Client: The target is PqqA binding protein from Gammaproteobacteria: MTLTVPKMNPLFRLQFEKAQGCFVLLYPEGMVKLNESAAEILQLVDGSASVDEIHKQLQHKFPQAGDIRHDIEEFLLVAQEKRWISYV

The starting nanobody is: QVQLQESGGGTVQPGGSLKLSCSAAPETFSRFLLIGWFRQAPGQEREFVAGIGWRTGNTYYADSVKGRFTISRDNAMNAVYLQMNSVKAEDTAVYYCAANELSPFSRGAEDFDYWGQGTQVTVSS

Predicted starting complex, target first:
Amino acid sequence: MTLTVPKMNPLFRLQFEKAQGCFVLLYPEGMVKLNESAAEILQLVDGSASVDEIHKQLQHKFPQAGDIRHDIEEFLLVAQEKRWISYV
Amino acid sequence: QVQLQESGGGTVQPGGSLKLSCSAAPETFSRFLLIGWFRQAPGQEREFVAGIGWRTGNTYYADSVKGRFTISRDNAMNAVYLQMNSVKAEDTAVYYCAANELSPFSRGAEDFDYWGQGTQVTVSS
Repeated sequence: MTLTVPKMNPLFRLQFEKAQGCFVLLYPEGMVKLNESAAEILQLVDGSASVDEIHKQLQHKFPQAGDIRHDIEEFLLVAQEKRWISYV
Repeated sequence: QVQLQESGGGTVQPGGSLKLSCSAAPETFSRFLLIGWFRQAPGQEREFVAGIGWRTGNTYYADSVKGRFTISRDNAMNAVYLQMNSVKAEDTAVYYCAANELSPFSRGAEDFDYWGQGTQVTVSS
């Protein structure tokens, strides 16, 4: 089994909060504020795009960021550990 | 309350070496995605120097320091180190330890939530 296609855990909901000016991740006990880059990754976590596809899309969108593959993988490890995501 | 503590700053000759340390209370670093170093010279914005993924050990460097500086971690001691070699006058700055929990691929100061007080590094003959 490979960890190639992430999906959001149904207990968590990604939402933009206009009052705070940022995306948040809502869950039963509270919420987590997300910075722009974390939100960009999670917006592509749809149970259909692979990590490779997420990397390609974000690299195209942020060409000035240099190689971001490892950053994306590190974040997804943390997100999986926090149970925000799982893999198909 | 998170408290990052820098040490190791001081005066060093051009071409010399200096090692900076950043420490915190036990279990503090395990909540972070990235820990690293910024620096600020007089009249300049804070700039990213180096960072390390706490879980992975992957290292990240600004182009201006690649090959000269090495970042490392000691998970057991809850510490991060910056080995500065072949220092130049341009490396003179206040160096800040900084950390973020959830800010992937961001290298701007605005994406770091936790900061030390800073330690002065001065490169002079």

Consultant: The structures here are modelled, so every effect on binding is a prediction rather than a measurement.

Client: Numbering sequentially along each chain, what do the nanobody mutations L33I, Y60F and S106R do together?

Consultant: L33 in CDR1 touches target E74, Y60 in CDR2 contacts D71 and hydrogen-bonds to E74, and S106 in CDR3 hydrogen-bonds to S37. The variant is predicted to bind more weakly, with no reliable placement. Losing two hydroxyls may matter, but the effects can't be separated. The start remains the baseline.

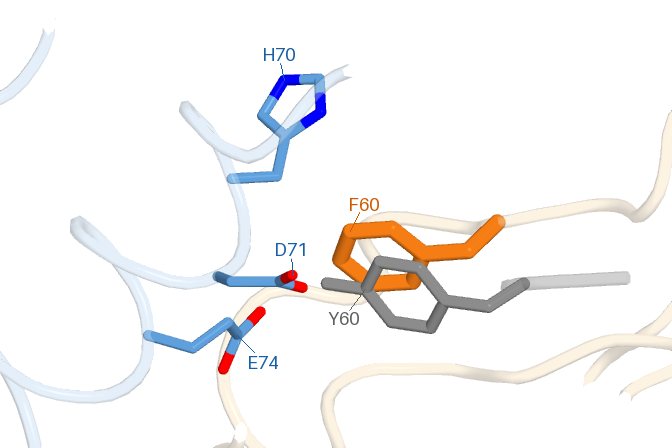
Y60F near target H70, D71 and E74, with the old side chain gray, the new one orange and target residues blue. Dashes in these pictures mark polar contacts in a single prediction; the text counts only contacts that most of the models share.

Client: What about N58Y in CDR2?

Consultant: N58 hydrogen-bonds to target E74. Predicted affinity increases greatly, and this becomes the baseline. The tyrosine rests against target H70, while the binder's W54 and R55 gain backbone hydrogen bonds to E74, and R55 reaches L77. The ring probably seats the loop so that its neighbors can satisfy E74.

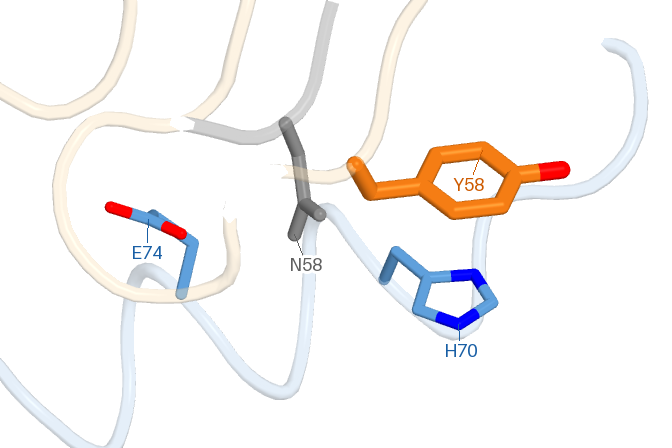
N58Y with target H70 and E74.

Client: And Y58R at the same position?

Consultant: Y58 lies against target H70. Predicted binding is sharply reduced, and no dependable pose emerges. Despite the acidic residues nearby, a flexible, charged chain seems a poor substitute for the ring. Y58 stays.

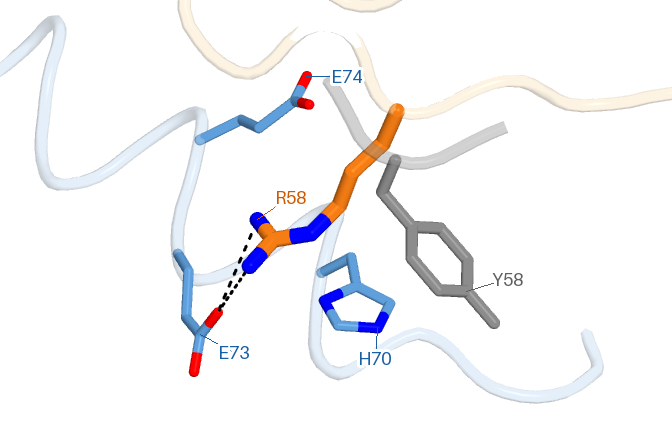
Y58R with target H70, E73 and E74.

Client: Suppose Y58R comes with L33Q and P104F?

Consultant: Besides Y58's contact with H70, L33 now touches target E74, F75 and V78. P104 in CDR3 sits against S37, A38, I41 and F75, its backbone hydrogen-bonded to S37. The modelled interface deteriorates badly, leaving the placement uncertain. Y58R does that alone, so we learn little about the other two.

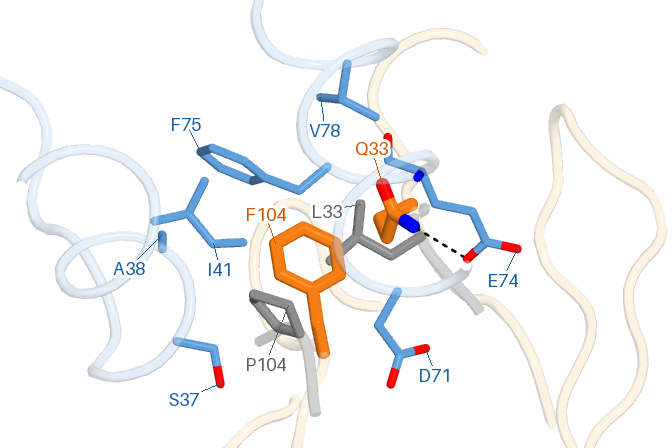
P104F and L33Q with target S37, I41, E74, F75 and V78.

Client: What happens with R107I in CDR3?

Consultant: R107 forms a salt bridge with target D71. This variant is predicted to bind far more weakly and has no convincing pose. Isoleucine cannot pair with a carboxylate, which suggests that the charge helps anchor the loop.

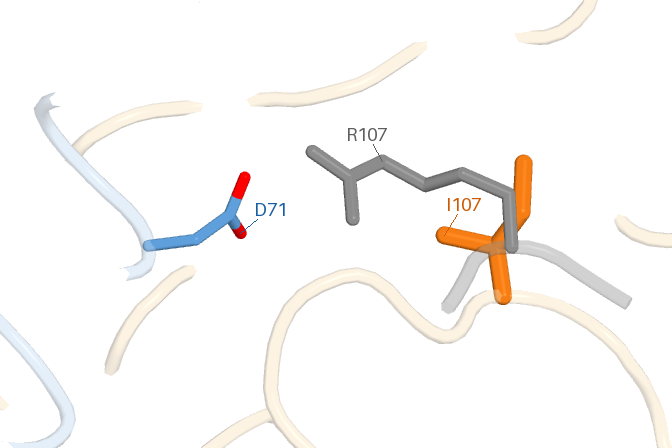
R107I with target D71.

Client: How does P104S fare?

Consultant: P104 fits against target S37, A38, I41 and F75. Predicted affinity decreases. Serine only grazes S37 and D71. The binder's L102 gains contacts, but the hydrogen bonds from Y60 to D71 and S103 to N35 disappear. Proline's rigid, nonpolar ring probably helps shape the loop, and it stays.

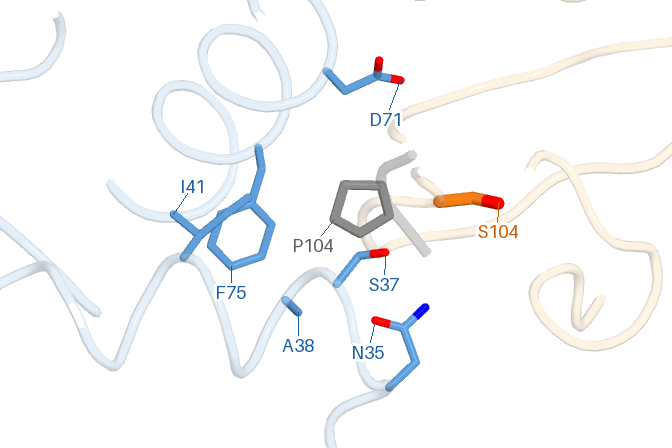
P104S with target N35, S37, A38, I41, D71 and F75.

Client: What about L33A, L34F and S103I together?

Consultant: L33 touches target E74, F75 and V78, the binder's L34 has no consistent target contact, and S103 in CDR3 hydrogen-bonds to N35. The modelled interface improves greatly, and all three mutations enter the baseline.

I103 nestles against target D71, E74 and F75, with backbone hydrogen bonds to N35 and S37. Binder L102 gains contacts with target L34 and N35, while P104 loses its hold on S37 and A38. A33 only brushes the target, and F34 still has no lasting contact. A smaller residue at 33 may make room for isoleucine, but no single mutation can take the credit.

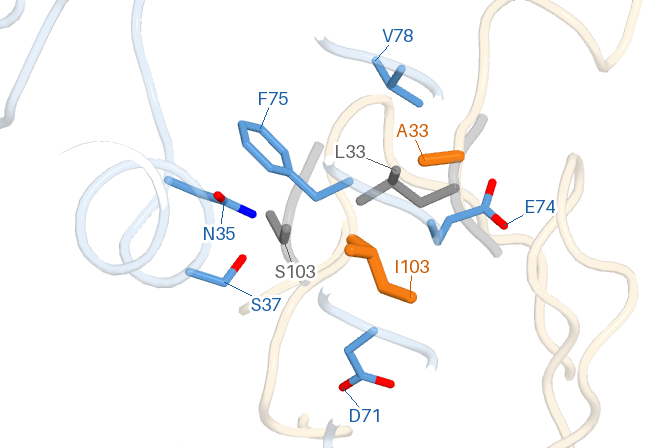
S103I and L33A with target N35, S37, D71, E74, F75 and V78.

Client: From there, what do R55I, Y60V and R107S do?

Consultant: R55 in CDR2 makes salt bridges with target E74 and E81 and lies along L77 and V78. Y60 hydrogen-bonds to D71, and R107 pairs with D71's charge. Predicted binding is greatly reduced, with no trustworthy pose. The likely cause is that these acidic residues lose several partners at once.

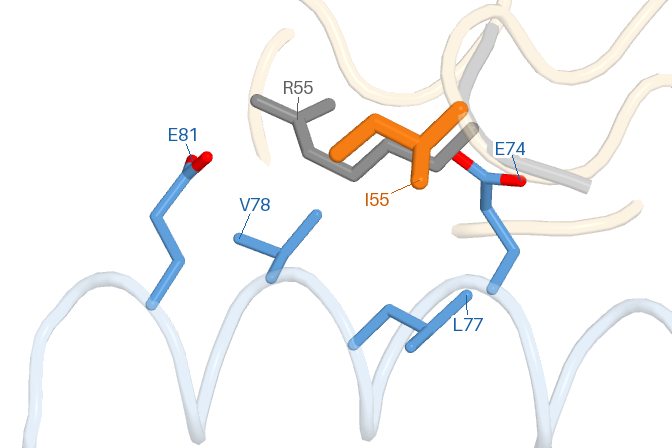
R55I laid onto the earlier design's pose, with target E74, L77, V78 and E81.

Client: And A33Y, T56Q and Y60H?

Consultant: A33 skims target E74 and V78. T56 in CDR2 touches E73 and hydrogen-bonds to E74 through both side chain and backbone, and Y60 bonds to D71. Predicted affinity decreases steeply, and the model finds no clear placement. Bulk at 33 or 56 could crowd the target helix, though the cause is unresolved.

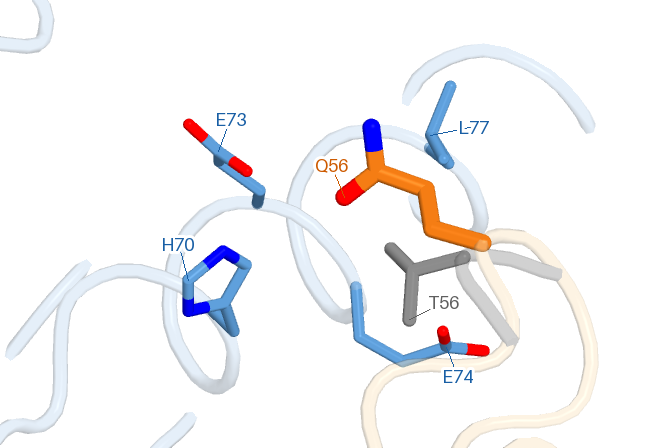
T56Q laid onto the earlier design's pose, with target H70, E73, E74 and L77.

Client: What does F105Y in CDR3 do?

Consultant: F105 sits among target S37, I41, F62, I68 and D71. The variant is predicted to bind more weakly. Tyrosine contacts E36 instead, and binder L102 loses its backbone bond to N35. The largely hydrophobic pocket probably accommodates the added hydroxyl poorly.

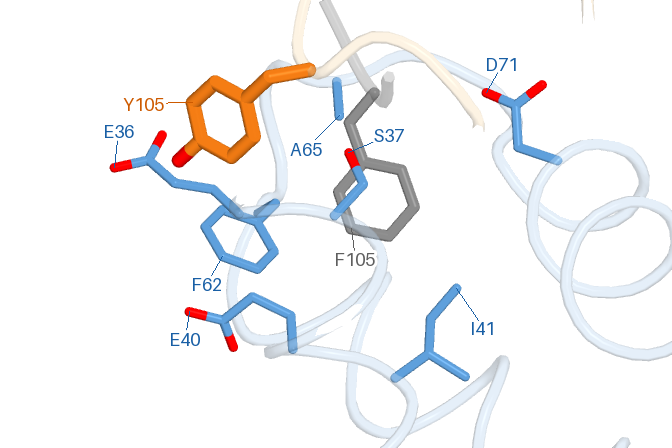
F105Y with target E36, S37, I41, F62 and D71.

Client: How about L102Y, I103K and P104S, all in CDR3?

Consultant: L102 contacts target L34, N35, F75 and W84. I103 meets D71, E74 and F75, and both residues make backbone bonds to N35. P104 now touches the target only lightly.

The modelled interface deteriorates markedly. Y102 reaches F75, V78 and W84, K103 forms a salt bridge with D71, and S104 remains marginal. Both backbone bonds to N35 vanish, as does R55's salt bridge to E74. The new charge pair apparently cannot make up for those losses.

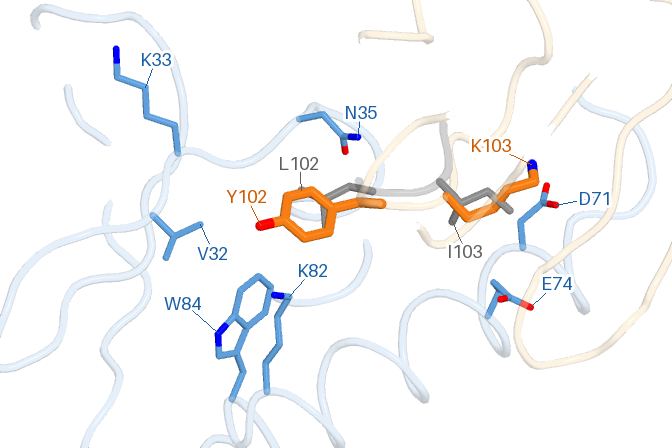
L102Y and I103K with target N35, D71, E74 and W84.

Client: What about L102I alone?

Consultant: L102 spans target L34, N35, F75 and W84. Predicted binding is much reduced. Isoleucine keeps N35 and F75 and adds A38, but misses L34 and W84, while binder I103 loses its backbone bond to N35. Branching closer to the backbone probably spoils the fit despite similar hydrophobicity.

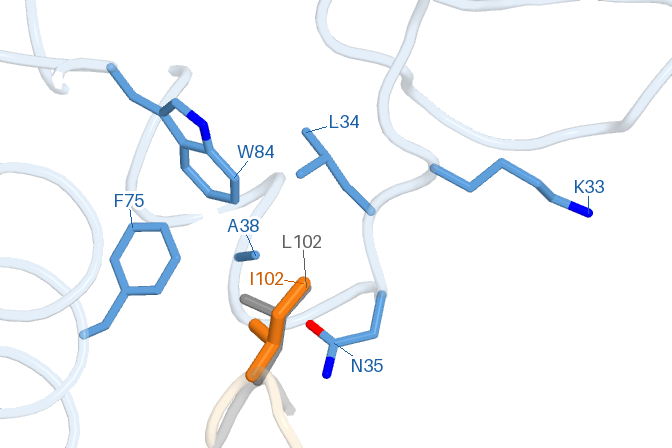
L102I with target L34, N35, A38, F75 and W84.

Client: And the combination R55K, Y58V and P104M?

Consultant: R55 pairs with target E74 and E81, Y58 leans on H70, and P104 grazes N35, S37 and D71. This variant is predicted to bind much more weakly, and its pose is unreliable. Lysine keeps the charge, but with the ring at 58 and the proline also gone, we can't tell whether it could replace arginine.

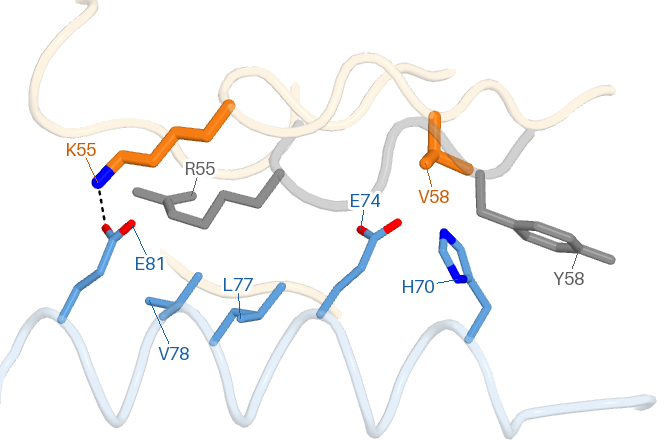
R55K and Y58V with target H70, E74, L77, V78 and E81.

Client: What happens with L102K?

Consultant: L102 lies against target L34, N35, F75 and W84. Predicted affinity decreases sharply. Lysine hydrogen-bonds to the backbone of target K33 and touches N35, but leaves the hydrophobic residues, and binder I103 loses F75. One polar bond seems poor compensation for that nonpolar contact.

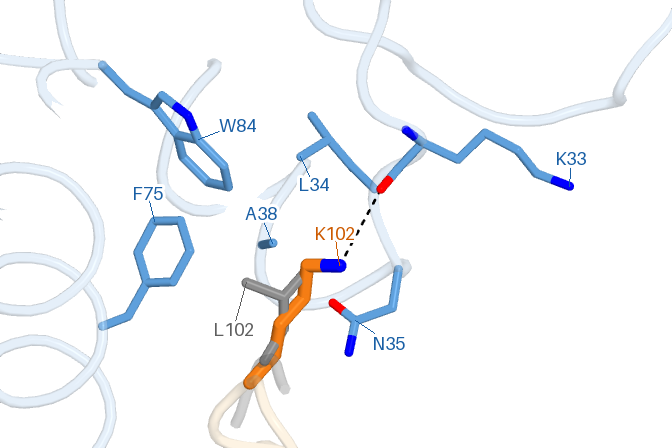
L102K with target K33, L34, N35, F75 and W84.

Client: And F105L?

Consultant: F105 occupies the pocket lined by target I41, F62 and I68. The modelled interface deteriorates severely. Leucine touches only E36 and S37, and binder L102 again loses its backbone bond to N35. Taken with F105Y, this suggests that the pocket needs a ring that is both large and nonpolar.

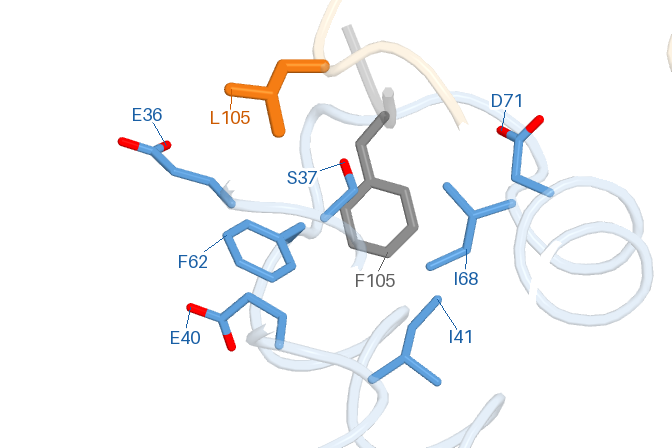
F105L with target E36, S37, I41, F62 and I68.

Client: What do R55L, Y60Q and R107L give?

Consultant: R55 bridges to target E74 and E81, while Y60 and R107 both hold D71. Predicted binding is heavily reduced, with no credible pose. As with the earlier mutations at these three positions, removing both positive charges probably leaves the acidic helix poorly matched, though the individual costs are unknown.

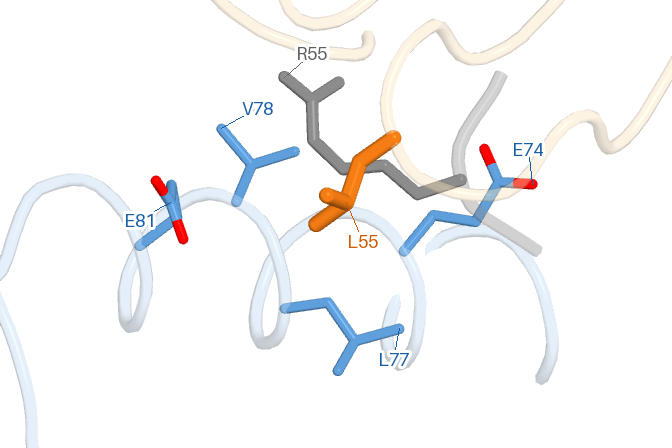
R55L with target E74, L77, V78 and E81.

Client: How do Y58S, L102N and I103H fare?

Consultant: Y58 touches target H70, L102 reaches L34, N35, F75 and W84, and I103 lies against D71, E74 and F75. The variant is predicted to bind far more weakly.

All three new residues make hydrogen bonds: S58 to E74, N102 to N35, and H103 to D71. However, the H70, L34 and W84 contacts go, binder W54 and R55 lose their backbone bonds to E74, and binder D111 comes near the like-charged target E36. Together, these losses appear to outweigh the new bonds.

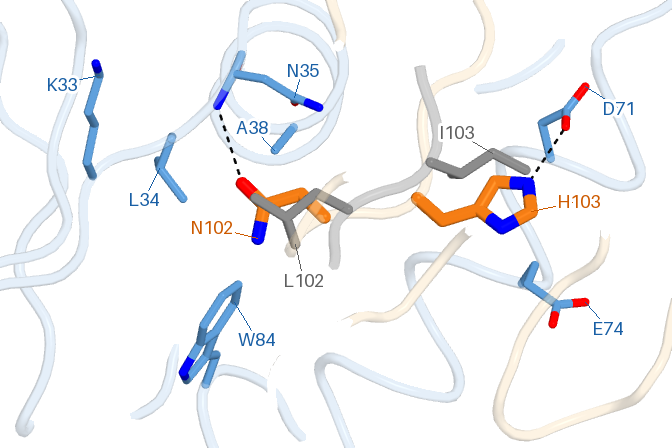
L102N and I103H with target L34, N35, D71, E74 and W84.

Client: What about R107Y?

Consultant: R107 has its salt bridge to target D71. Predicted affinity decreases substantially. Tyrosine still hydrogen-bonds to D71, but binder I103 loses contact with F75. Alongside R107I, this suggests that the position needs the charge, and a neutral donor is not enough.

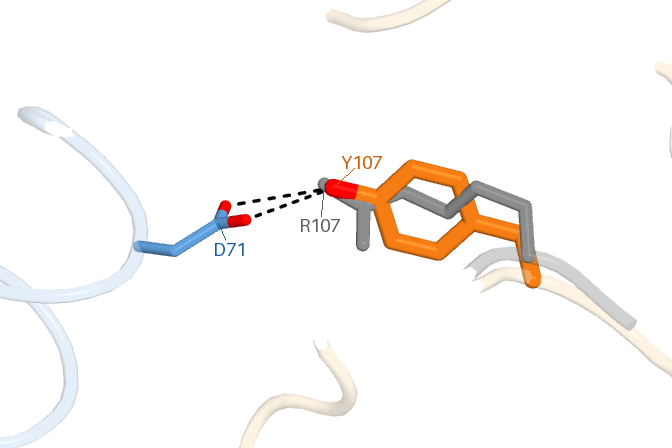
R107Y with target D71.

Client: And I103L?

Consultant: I103 contacts target D71, E74 and F75, with backbone bonds to N35 and S37. Predicted binding is greatly reduced. Leucine keeps D71 and E74 but loses F75 and both bonds. Isoleucine's branching near the backbone probably holds the loop in the shape those bonds require.

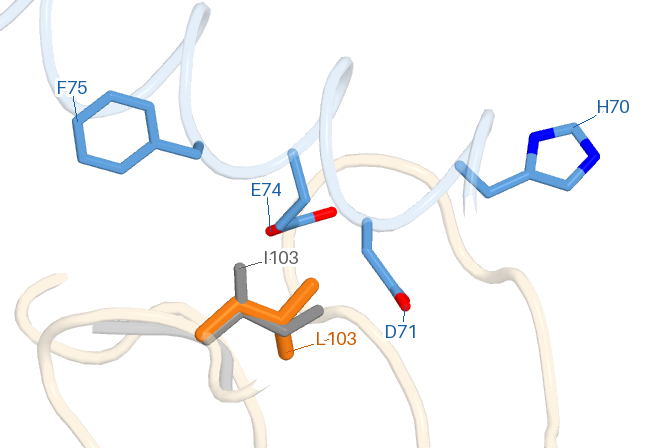
I103L with target H70, D71, E74 and F75.

Client: Which design is best overall, and what does this target want?

Consultant: The best carries L33A, L34F, N58Y and S103I. It has a confidently modelled interface and is predicted to bind far more tightly than the start: QVQLQESGGGTVQPGGSLKLSCSAAPETFSRFAFIGWFRQAPGQEREFVAGIGWRTGYTYYADSVKGRFTISRDNAMNAVYLQMNSVKAEDTAVYYCAANELIPFSRGAEDFDYWGQGTQVTVSS

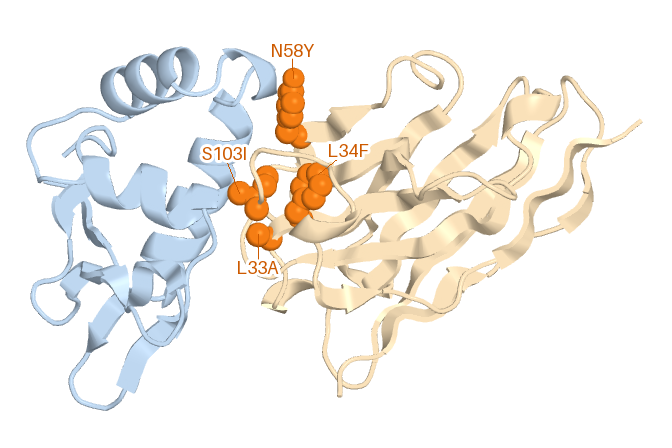
The whole final complex, with the target pale blue, the binder pale orange and side chains that differ from the start as orange spheres.

The predictions favor a CDR3 with precisely shaped nonpolar side chains: L102 against target L34, F75 and W84, I103 against F75, and F105 among I41, F62 and I68. Backbone bonds to N35 and S37 accompany that fit, and R107 supplies a positive charge for D71.

In CDR2, they favor tyrosine at 58 against H70. The best design also has W54, R55 and T56 bonding to E74, R55 reaching E81, and Y60 bonding to D71, though none of these residues is mutated alone.

They argue against removing the charge at 107, placing a charge at 58 or 102, or adding a hydroxyl or dropping the ring at 105. Even exchanging leucine and isoleucine at 102 or 103 is predicted to cost a great deal of affinity.